The binder covers a largely greasy sheet on the target, a carbonic anhydrase from Corallococcus. Water-shy strand residues fill the middle, and charged residues sit along the edges and in nearby loops. The binder is an antibody Fv, a heavy chain paired with a light chain. Both chains are numbered sequentially from their first residue.

Target sequence: MGRLWDYSSTHSRLAIEWNVQGERPAYLVLLGCSDIRMPTVWVAESPCVRAEGEGFVFTDKDVQIVFMYEFQFREDYHR

Starting antibody: VH: EVQLVQSGAEVKKPGDSLKISCKGSGYTFTKRWIGWVRQKPGKGLEWMGIISPASSRTRYSPSSLGQVSISVDKSISTAYLQWSSLKASDTAMYYCARTNVLIIGYYLNAYMDYWGQGTLVTVSS VL: QSVLTQPPSVSAAPGQKVTISCSGSNSDYEKRYFSWYQQLPETAPKLLIYENNQRPSGIPDRFSGSKSGTSATLGITGLQTGDEADYYCGTNNYRSPDIVFGTGTKVTVL

Structure prediction before any mutation:
Amino acid sequence: MGRLWDYSSTHSRLAIEWNVQGERPAYLVLLGCSDIRMPTVWVAESPCVRAEGEGFVFTDKDVQIVFMYEFQFREDYHR
Amino acid sequence: EVQLVQSGAEVKKPGDSLKISCKGSGYTFTKRWIGWVRQKPGKGLEWMGIISPASSRTRYSPSSLGQVSISVDKSISTAYLQWSSLKASDTAMYYCARTNVLIIGYYLNAYMDYWGQGTLVTVSS
Amino acid sequence: QSVLTQPPSVSAAPGQKVTISCSGSNSDYEKRYFSWYQQLPETAPKLLIYENNQRPSGIPDRFSGSKSGTSATLGITGLQTGDEADYYCGTNNYRSPDIVFGTGTKVTVL
Repeated sequence: MGRLWDYSSTHSRLAIEWNVQGERPAYLVLLGCSDIRMPTVWVAESPCVRAEGEGFVFTDKDVQIVFMYEFQFREDYHR
Repeated sequence: EVQLVQSGAEVKKPGDSLKISCKGSGYTFTKRWIGWVRQKPGKGLEWMGIISPASSRTRYSPSSLGQVSISVDKSISTAYLQWSSLKASDTAMYYCARTNVLIIGYYLNAYMDYWGQGTLVTVSS
Repeated sequence: QSVLTQPPSVSAAPGQKVTISCSGSNSDYEKRYFSWYQQLPETAPKLLIYENNQRPSGIPDRFSGSKSGTSATLGITGLQTGDEADYYCGTNNYRSPDIVFGTGTKVTVL
């Protein structure tokens, strides 16, 4: 499952919580978000982060988030 | 067109300081990580650590932590590997490599797609 | 620090196929992506395979990669004298970008 975990408009920072079967929840933090197309909760199918154009794109089916700086993969995250 | 150009070979004595460089070109420097790899004479590849030029965040292998410093100057697209006090056992070829750090499916993936030519560091008395 | 074990050497005649294994003891091995690197004599390593079985542009299709749950494999078909090199696998823990290289395999063309 993918879920909107936290968003800071001041820093354009978005945190996603996702659950992989048999694993503890992980947090993906996207820095410099400029285009966010996501529900607050969705069924994670094939999440992917790749470089694209001038930035990076997170995709998972119909979920799409464009960000400019980097991502961080974290095992804990407190709002 | 992607190139990583490293500083030239170094001959040093134990106790000397040293800072070697790796300049990237042909790509947006802040969009890929830079890793450092050591290869001692006649031995295999040993990952030393990595830096994100976008944030200056670093990670080190257990054997490199506290032994070297990795840094970046993104204004000149250059990463650095630095020793405060060299040892004879630091004699090795040092490579920088552009590192892709991605998410594929559910798992984080890292691999080194372009490598510098290497900097030979010889430490002898 | 985990160890990725490769055979120290393999050899075959020109035109033949060689395979190089890469195995470790970590329980998360099946969750990892593998890459392979070629190091020709006196040169820097070069990426041959990434994401278990993908070839970068310019790498001929006689180089192939695969992964089972406990082992990654590099295959080289149509062996040429220019393939004499050291070959290293590489992987990372699925939750960190920290790369570990295999012990290396010297390929000799007979």

At the center of the target's patch are W18, L28, V49, F71 and F73. In the starting model, I103 and L108 of the third heavy-chain loop (CDR-H3) rest there, while Y106 reaches V20, A44 and P47. Along one edge, heavy-chain S52 and S55 hydrogen-bond to the target's E70. Along another, light-chain K31 and R95 form salt bridges with the target's E23 and E75.

Every structure and every verdict below is computed: a prediction model scores the interface, and nothing is measured in the laboratory. Each round alters the reference, meaning the best design so far, and a substitution is kept only if the prediction improves.

Round 1: heavy-chain Y107→L

Y107 sits in CDR-H3 and makes only slight contact with the target's V20. The substitution replaces a large aromatic residue that carries a hydroxyl with a smaller, purely greasy one.

The Y107→L variant is predicted to lose affinity for the target, so the reference stays as it was. The model finds no dependable position for L107. With so little contact to begin with, the interface doesn't explain the loss.

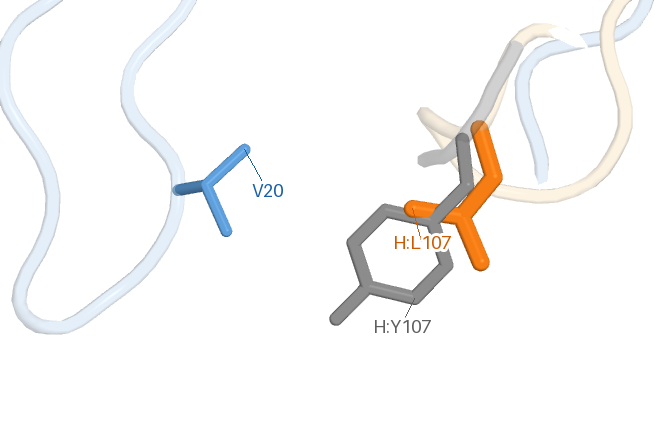
Heavy-chain Y107→L near the target's V20, with the old side chain in gray, the new one in orange and target residues in blue. Dashes in these pictures mark polar contacts in a single prediction; the discussion ignores those that don't recur across predictions.

Round 2: heavy-chain L102→P

L102, also in CDR-H3, lightly touches the target's V49, R50 and F71. Proline is smaller and stiffens the chain.

Look at L102→P, and the predicted call is reduced binding. The reference is unchanged. P102 has no reliably modelled position, and a likely reason is that a stiff residue suits this loop poorly.

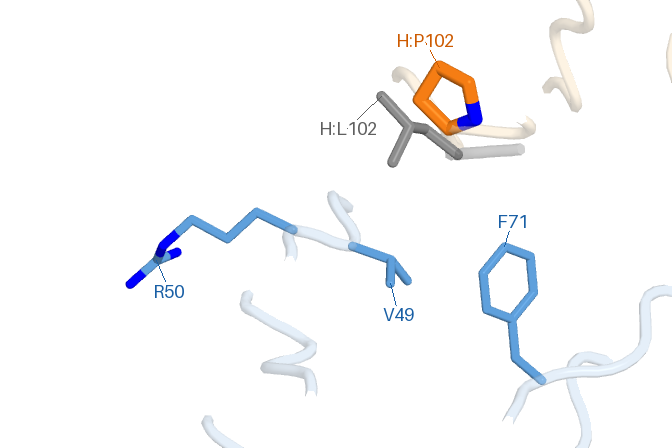
Heavy-chain L102→P beside the target's V49, R50 and F71.

Round 3: heavy-chain Y106→F/Y107→R

Y106 packs against the target's V20, A44 and P47, and its side chain hydrogen-bonds to the backbone of A44. Phenylalanine keeps the ring but drops the hydroxyl. At the neighboring position, arginine replaces the lightly placed Y107.

Here Y106→F/Y107→R keeps predicted binding steady, and the reference stands. F106 retains the greasy contacts and adds W18, but the bond to A44 is gone. R107 finds no steady partner on the target. Some light-chain contacts with E23 and R24 also disappear. The bond to A44 may therefore matter little, though the paired change leaves that uncertain.

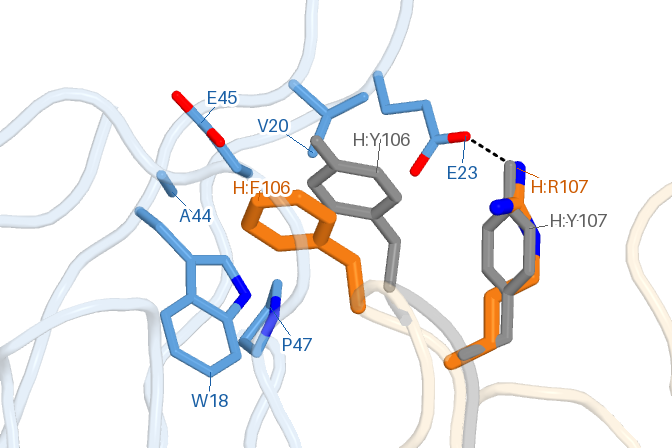
Heavy-chain Y106→F/Y107→R, with the target's W18, V20, A44 and P47 among the residues drawn.

Round 4: heavy-chain L108→R

L108 packs on two aromatic residues of the target, F71 and F73. Arginine puts a long, positively charged side chain in its place.

The verdict on L108→R is reduced predicted binding, and the reference is kept. The model can't place R108 with confidence. Charge is probably a poor match for this greasy surface.

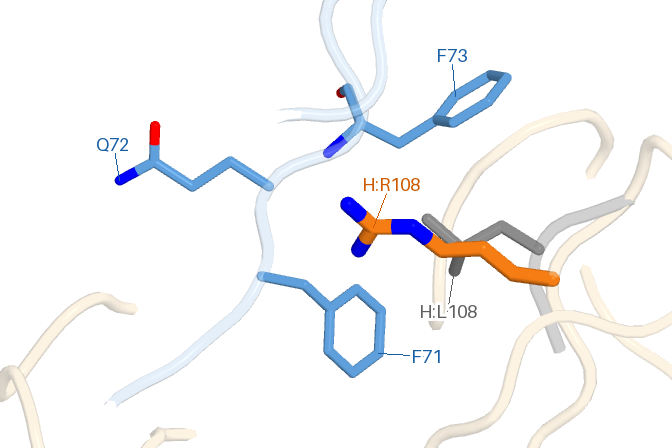
Heavy-chain L108→R near the target's F71, Q72 and F73.

Round 5: heavy-chain R57→M/L108→S

R57, in the second heavy-chain loop (CDR-H2), lies against the target's Q72. Methionine removes its charge. At the same time, small, polar serine replaces L108 over F71 and F73.

Note that R57→M/L108→S is expected to weaken the complex with the target, so neither substitution is carried forward. Neither new side chain has a trustworthy position. Serine offers little greasy surface to the two phenylalanines, which may contribute, but the pair can't be separated here.

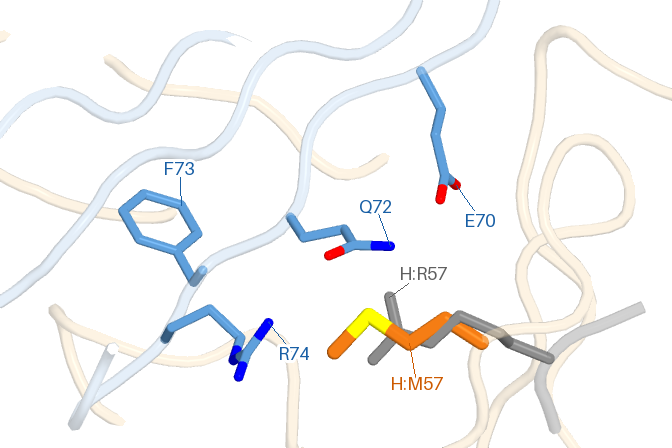
Heavy-chain R57→M near the target's E70, Q72, F73 and R74.

Round 6: heavy-chain L108→M

The same L108, packed on the target's F71 and F73, now becomes methionine, which is also greasy but more flexible.

The L108→M variant is predicted to bind the target about as well as the reference, which therefore stays. M108 keeps both phenylalanine contacts. Taken with the arginine and serine rounds, this suggests that greasy character matters more here than the exact shape.

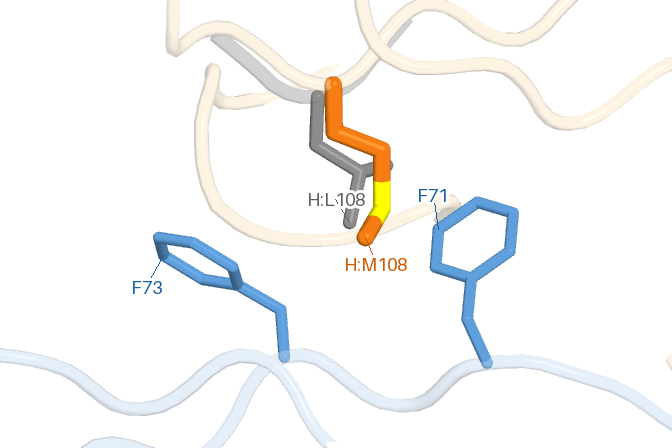
Heavy-chain L108→M against the target's F71 and F73.

Round 7: heavy-chain Y106→G

Y106 returns, with its packing on the target's V20, A44 and P47 and its side-chain bond to the backbone of A44. Glycine removes the entire side chain.

The Y106→G variant is predicted to gain affinity for the target and becomes the new reference. G106 now makes a backbone-to-backbone hydrogen bond with P47, while I103 loses its contact with W18. That new bond may help, but the contact list alone doesn't show why it should outweigh so much lost packing.

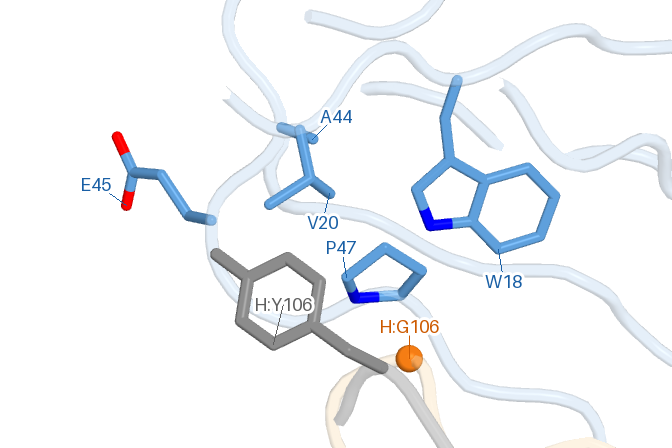
Heavy-chain Y106→G, with the target's W18, V20, A44 and P47 among the residues drawn.

Round 8: heavy-chain T30→I/I103→E

T30, in the first heavy-chain loop (CDR-H1), just brushes the target's Y69. I103 is far more engaged: it packs on L28, C48, V49 and F71 and shares a backbone-to-backbone hydrogen bond with V49. The substitutions make the first residue greasy and the second negatively charged.

Look at T30→I/I103→E, and the predicted call is a large drop in binding. The reference remains. Neither new residue is confidently placed. A charged glutamate in a greasy pocket is the likelier culprit, though the two changes aren't tested apart.

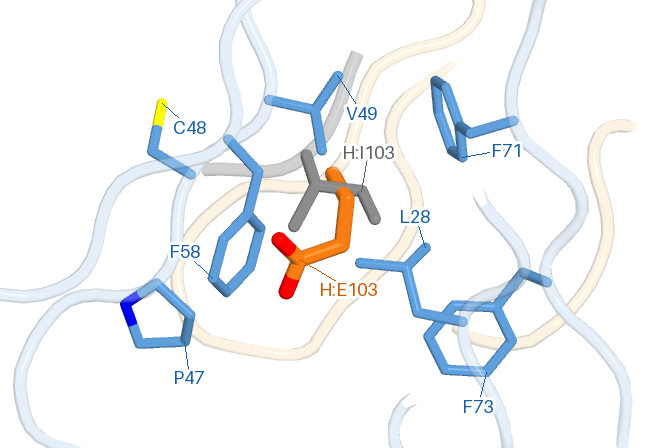
Heavy-chain I103→E among target residues including L28, C48, V49 and F71.

Round 9: heavy-chain G105→I

G105 makes a backbone-to-backbone hydrogen bond with the target's P47. Isoleucine adds a bulky, greasy side chain.

Here G105→I lowers predicted binding, and the reference is retained. The backbone bond survives and I105 packs on S46. Greasy bulk against a polar serine is probably a weak match.

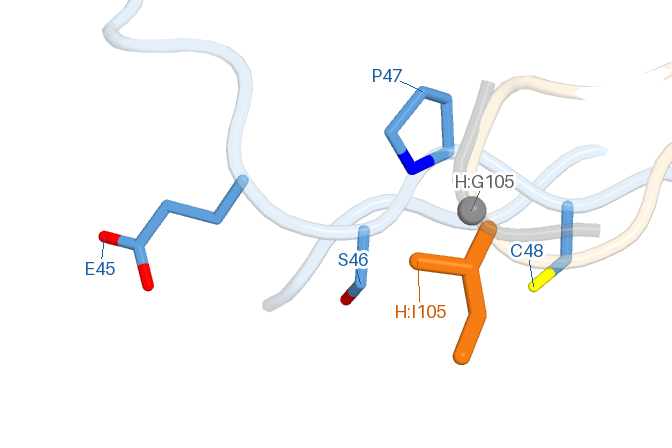
Heavy-chain G105→I near the target's S46, P47 and C48.

Round 10: heavy-chain A54→Y/G105→N

A54, in CDR-H2, packs on the target's E70 with a very small side chain, and tyrosine enlarges it. G105, still bonded through its backbone to P47, becomes polar asparagine.

The verdict on A54→Y/G105→N is improved predicted binding, and both substitutions enter the reference. Y54 covers Y69 as well as E70. N105 hydrogen-bonds to S46 and keeps the backbone bond to P47, while I103 regains W18. Added contact at both sites may help, but this round can't divide the credit.

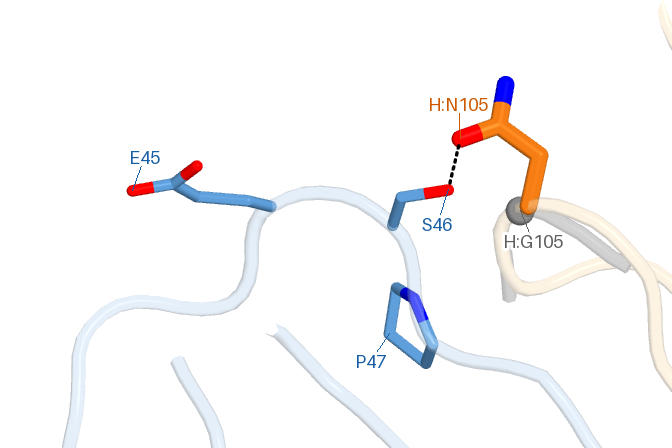
Heavy-chain G105→N near the target's E45, S46 and P47.

Round 11: heavy-chain Y54→R

Y54 packs on the target's Y69 and E70. Arginine keeps the length, swaps the aromatic ring for a positive charge, and faces a negatively charged glutamate.

Note that Y54→R is expected to weaken the complex with the target, leaving the reference in place. R54 still packs on both residues, so the contacts don't settle the matter. Losing the aromatic ring beside Y69 is one plausible cost.

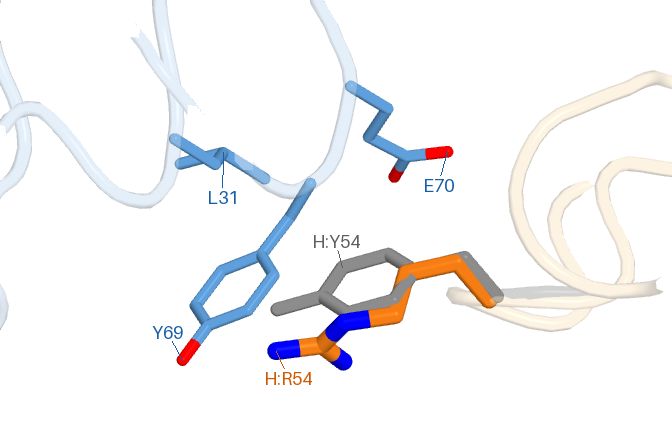
Heavy-chain Y54→R beside the target's L31, Y69 and E70.

Round 12: heavy-chain Y54→H/G106→E

Y54 again packs on Y69 and E70, and this time becomes histidine, a smaller and more polar ring. G106, which bonds through its backbone to the target's P47, becomes glutamate.

The Y54→H/G106→E variant is predicted to bind the target less avidly than the reference, which is kept. H54 holds the same two contacts. E106 keeps its backbone bond and packs on P47, but I103 loses W18. Either substitution could be responsible.

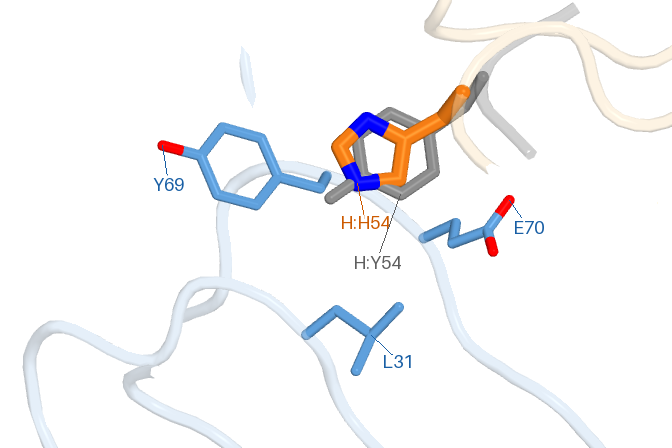
Heavy-chain Y54→H beside the target's L31, Y69 and E70.

Round 13: heavy-chain I103→L

I103 packs on the target's W18, L28, C48, V49 and F71, with its backbone bonded to that of V49. Leucine has the same size and greasiness but branches differently.

The I103→L variant is predicted to gain affinity for the target and becomes the reference. L103 gives up W18, reaches P47 and F73, and keeps the bond to V49. The different shape probably fits this greasy pocket better.

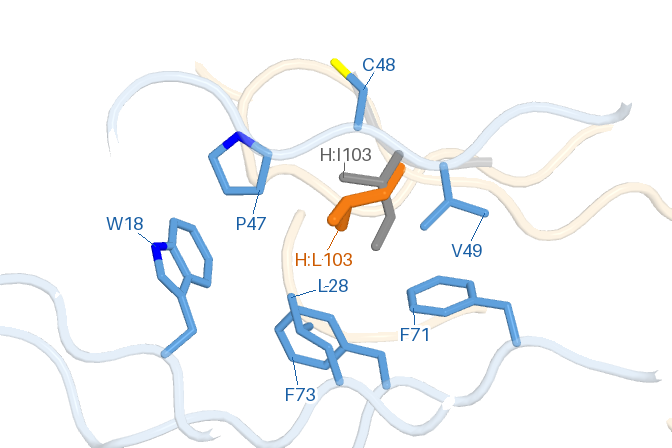
Heavy-chain I103→L among target residues including W18, L28, V49, F71 and F73.

Round 14: heavy-chain S52→D

S52, in CDR-H2, hydrogen-bonds to the target's E70. Aspartate replaces this neutral residue with a negatively charged one.

Look at S52→D, and the predicted call is reduced binding, so the reference holds. D52 sits close to E70, and the neighboring S55 loses its own bond to that glutamate. Repulsion between like charges is the likely reason.

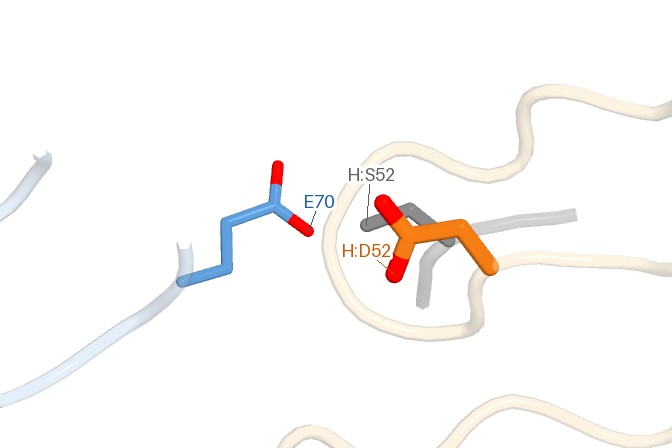
Heavy-chain S52→D facing the target's E70.

Round 15: heavy-chain N105→Q

N105 hydrogen-bonds to the target's S46 and, through its backbone, to P47. Glutamine carries the same polar group on a longer arm.

Here N105→Q keeps predicted binding steady, and the reference is unchanged. Q105 loses the bond to S46 but retains the one to P47. The S46 bond therefore probably adds little by itself.

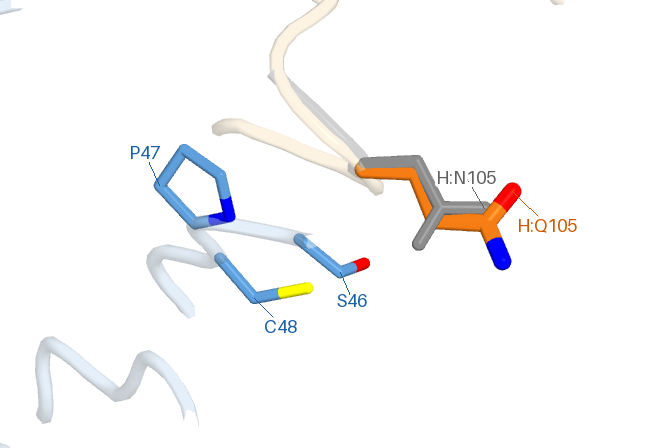
Heavy-chain N105→Q near the target's S46, P47 and C48.

Round 16: heavy-chain T28→H

T28, in CDR-H1, hydrogen-bonds to the target's E54. Histidine is larger and has a ring.

The verdict on T28→H is unchanged predicted binding, and the reference keeps its threonine. H28 only grazes E54, so the lost bond seems to count for little at this edge.

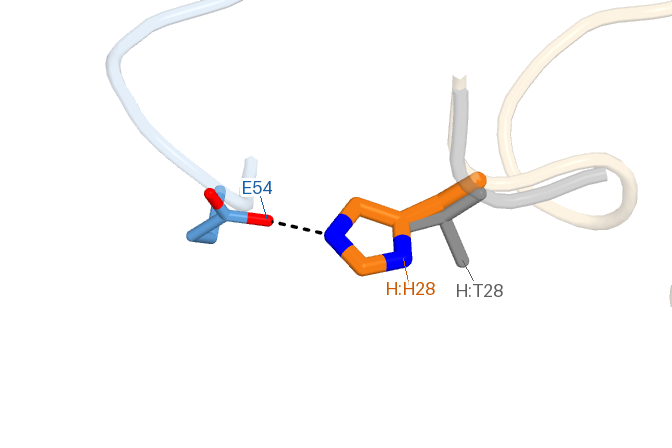
Heavy-chain T28→H near the target's E54.

The design that stands at the end

The overall best is the starting antibody with heavy-chain A54→Y, I103→L, G105→N and Y106→G. It is predicted to bind far better than the start, and its interface is modelled with confidence.

Final antibody: VH: EVQLVQSGAEVKKPGDSLKISCKGSGYTFTKRWIGWVRQKPGKGLEWMGIISPYSSRTRYSPSSLGQVSISVDKSISTAYLQWSSLKASDTAMYYCARTNVLLINGYLNAYMDYWGQGTLVTVSS VL: QSVLTQPPSVSAAPGQKVTISCSGSNSDYEKRYFSWYQQLPETAPKLLIYENNQRPSGIPDRFSGSKSGTSATLGITGLQTGDEADYYCGTNNYRSPDIVFGTGTKVTVL

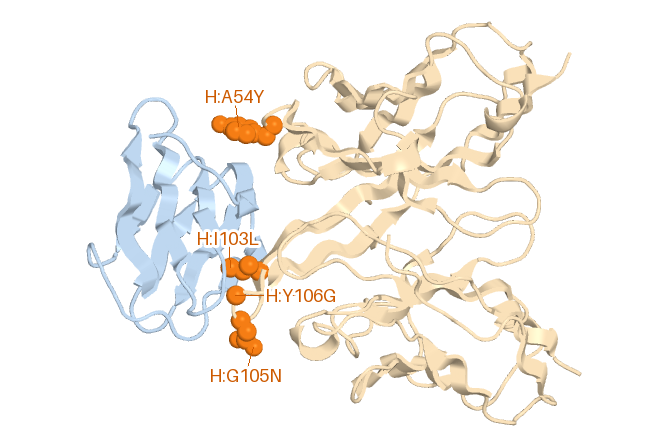
The whole final complex, with the target in pale blue, the antibody in pale orange and the side chains that differ from the start as orange spheres.

What this target wants from a binder

The predictions favor a greasy center. Heavy-chain position 103 needs a water-shy side chain over the target's L28, V49 and F71: leucine does better than isoleucine, and the one variant with glutamate there fares far worse. Position 108 wants the same character over F71 and F73. Leucine and methionine are equivalent, arginine is worse, and serine is worse in a paired change.

Heavy-chain positions 105 and 106 run along the target's S46 and P47, where backbone bonds recur. At 106, glycine beats tyrosine, and glutamate appears only in a losing pair. At 105, asparagine and glutamine perform alike and isoleucine is disfavored against glycine; asparagine's own benefit is unproven because it arrives with Y54.

Near E70, a neutral serine at heavy-chain position 52 is favored over aspartate. At 54, tyrosine beats arginine, while its advantages over alanine and histidine rest on paired changes. The light chain's K31 and R95 offer positive charge to E23 and E75, a sensible match that no round tests directly.

Above all, the predictions advise against placing charge over the greasy center or negative charge beside E70. They also caution that a lost hydrogen bond at the rim, as at positions 28 and 105, need not cost anything.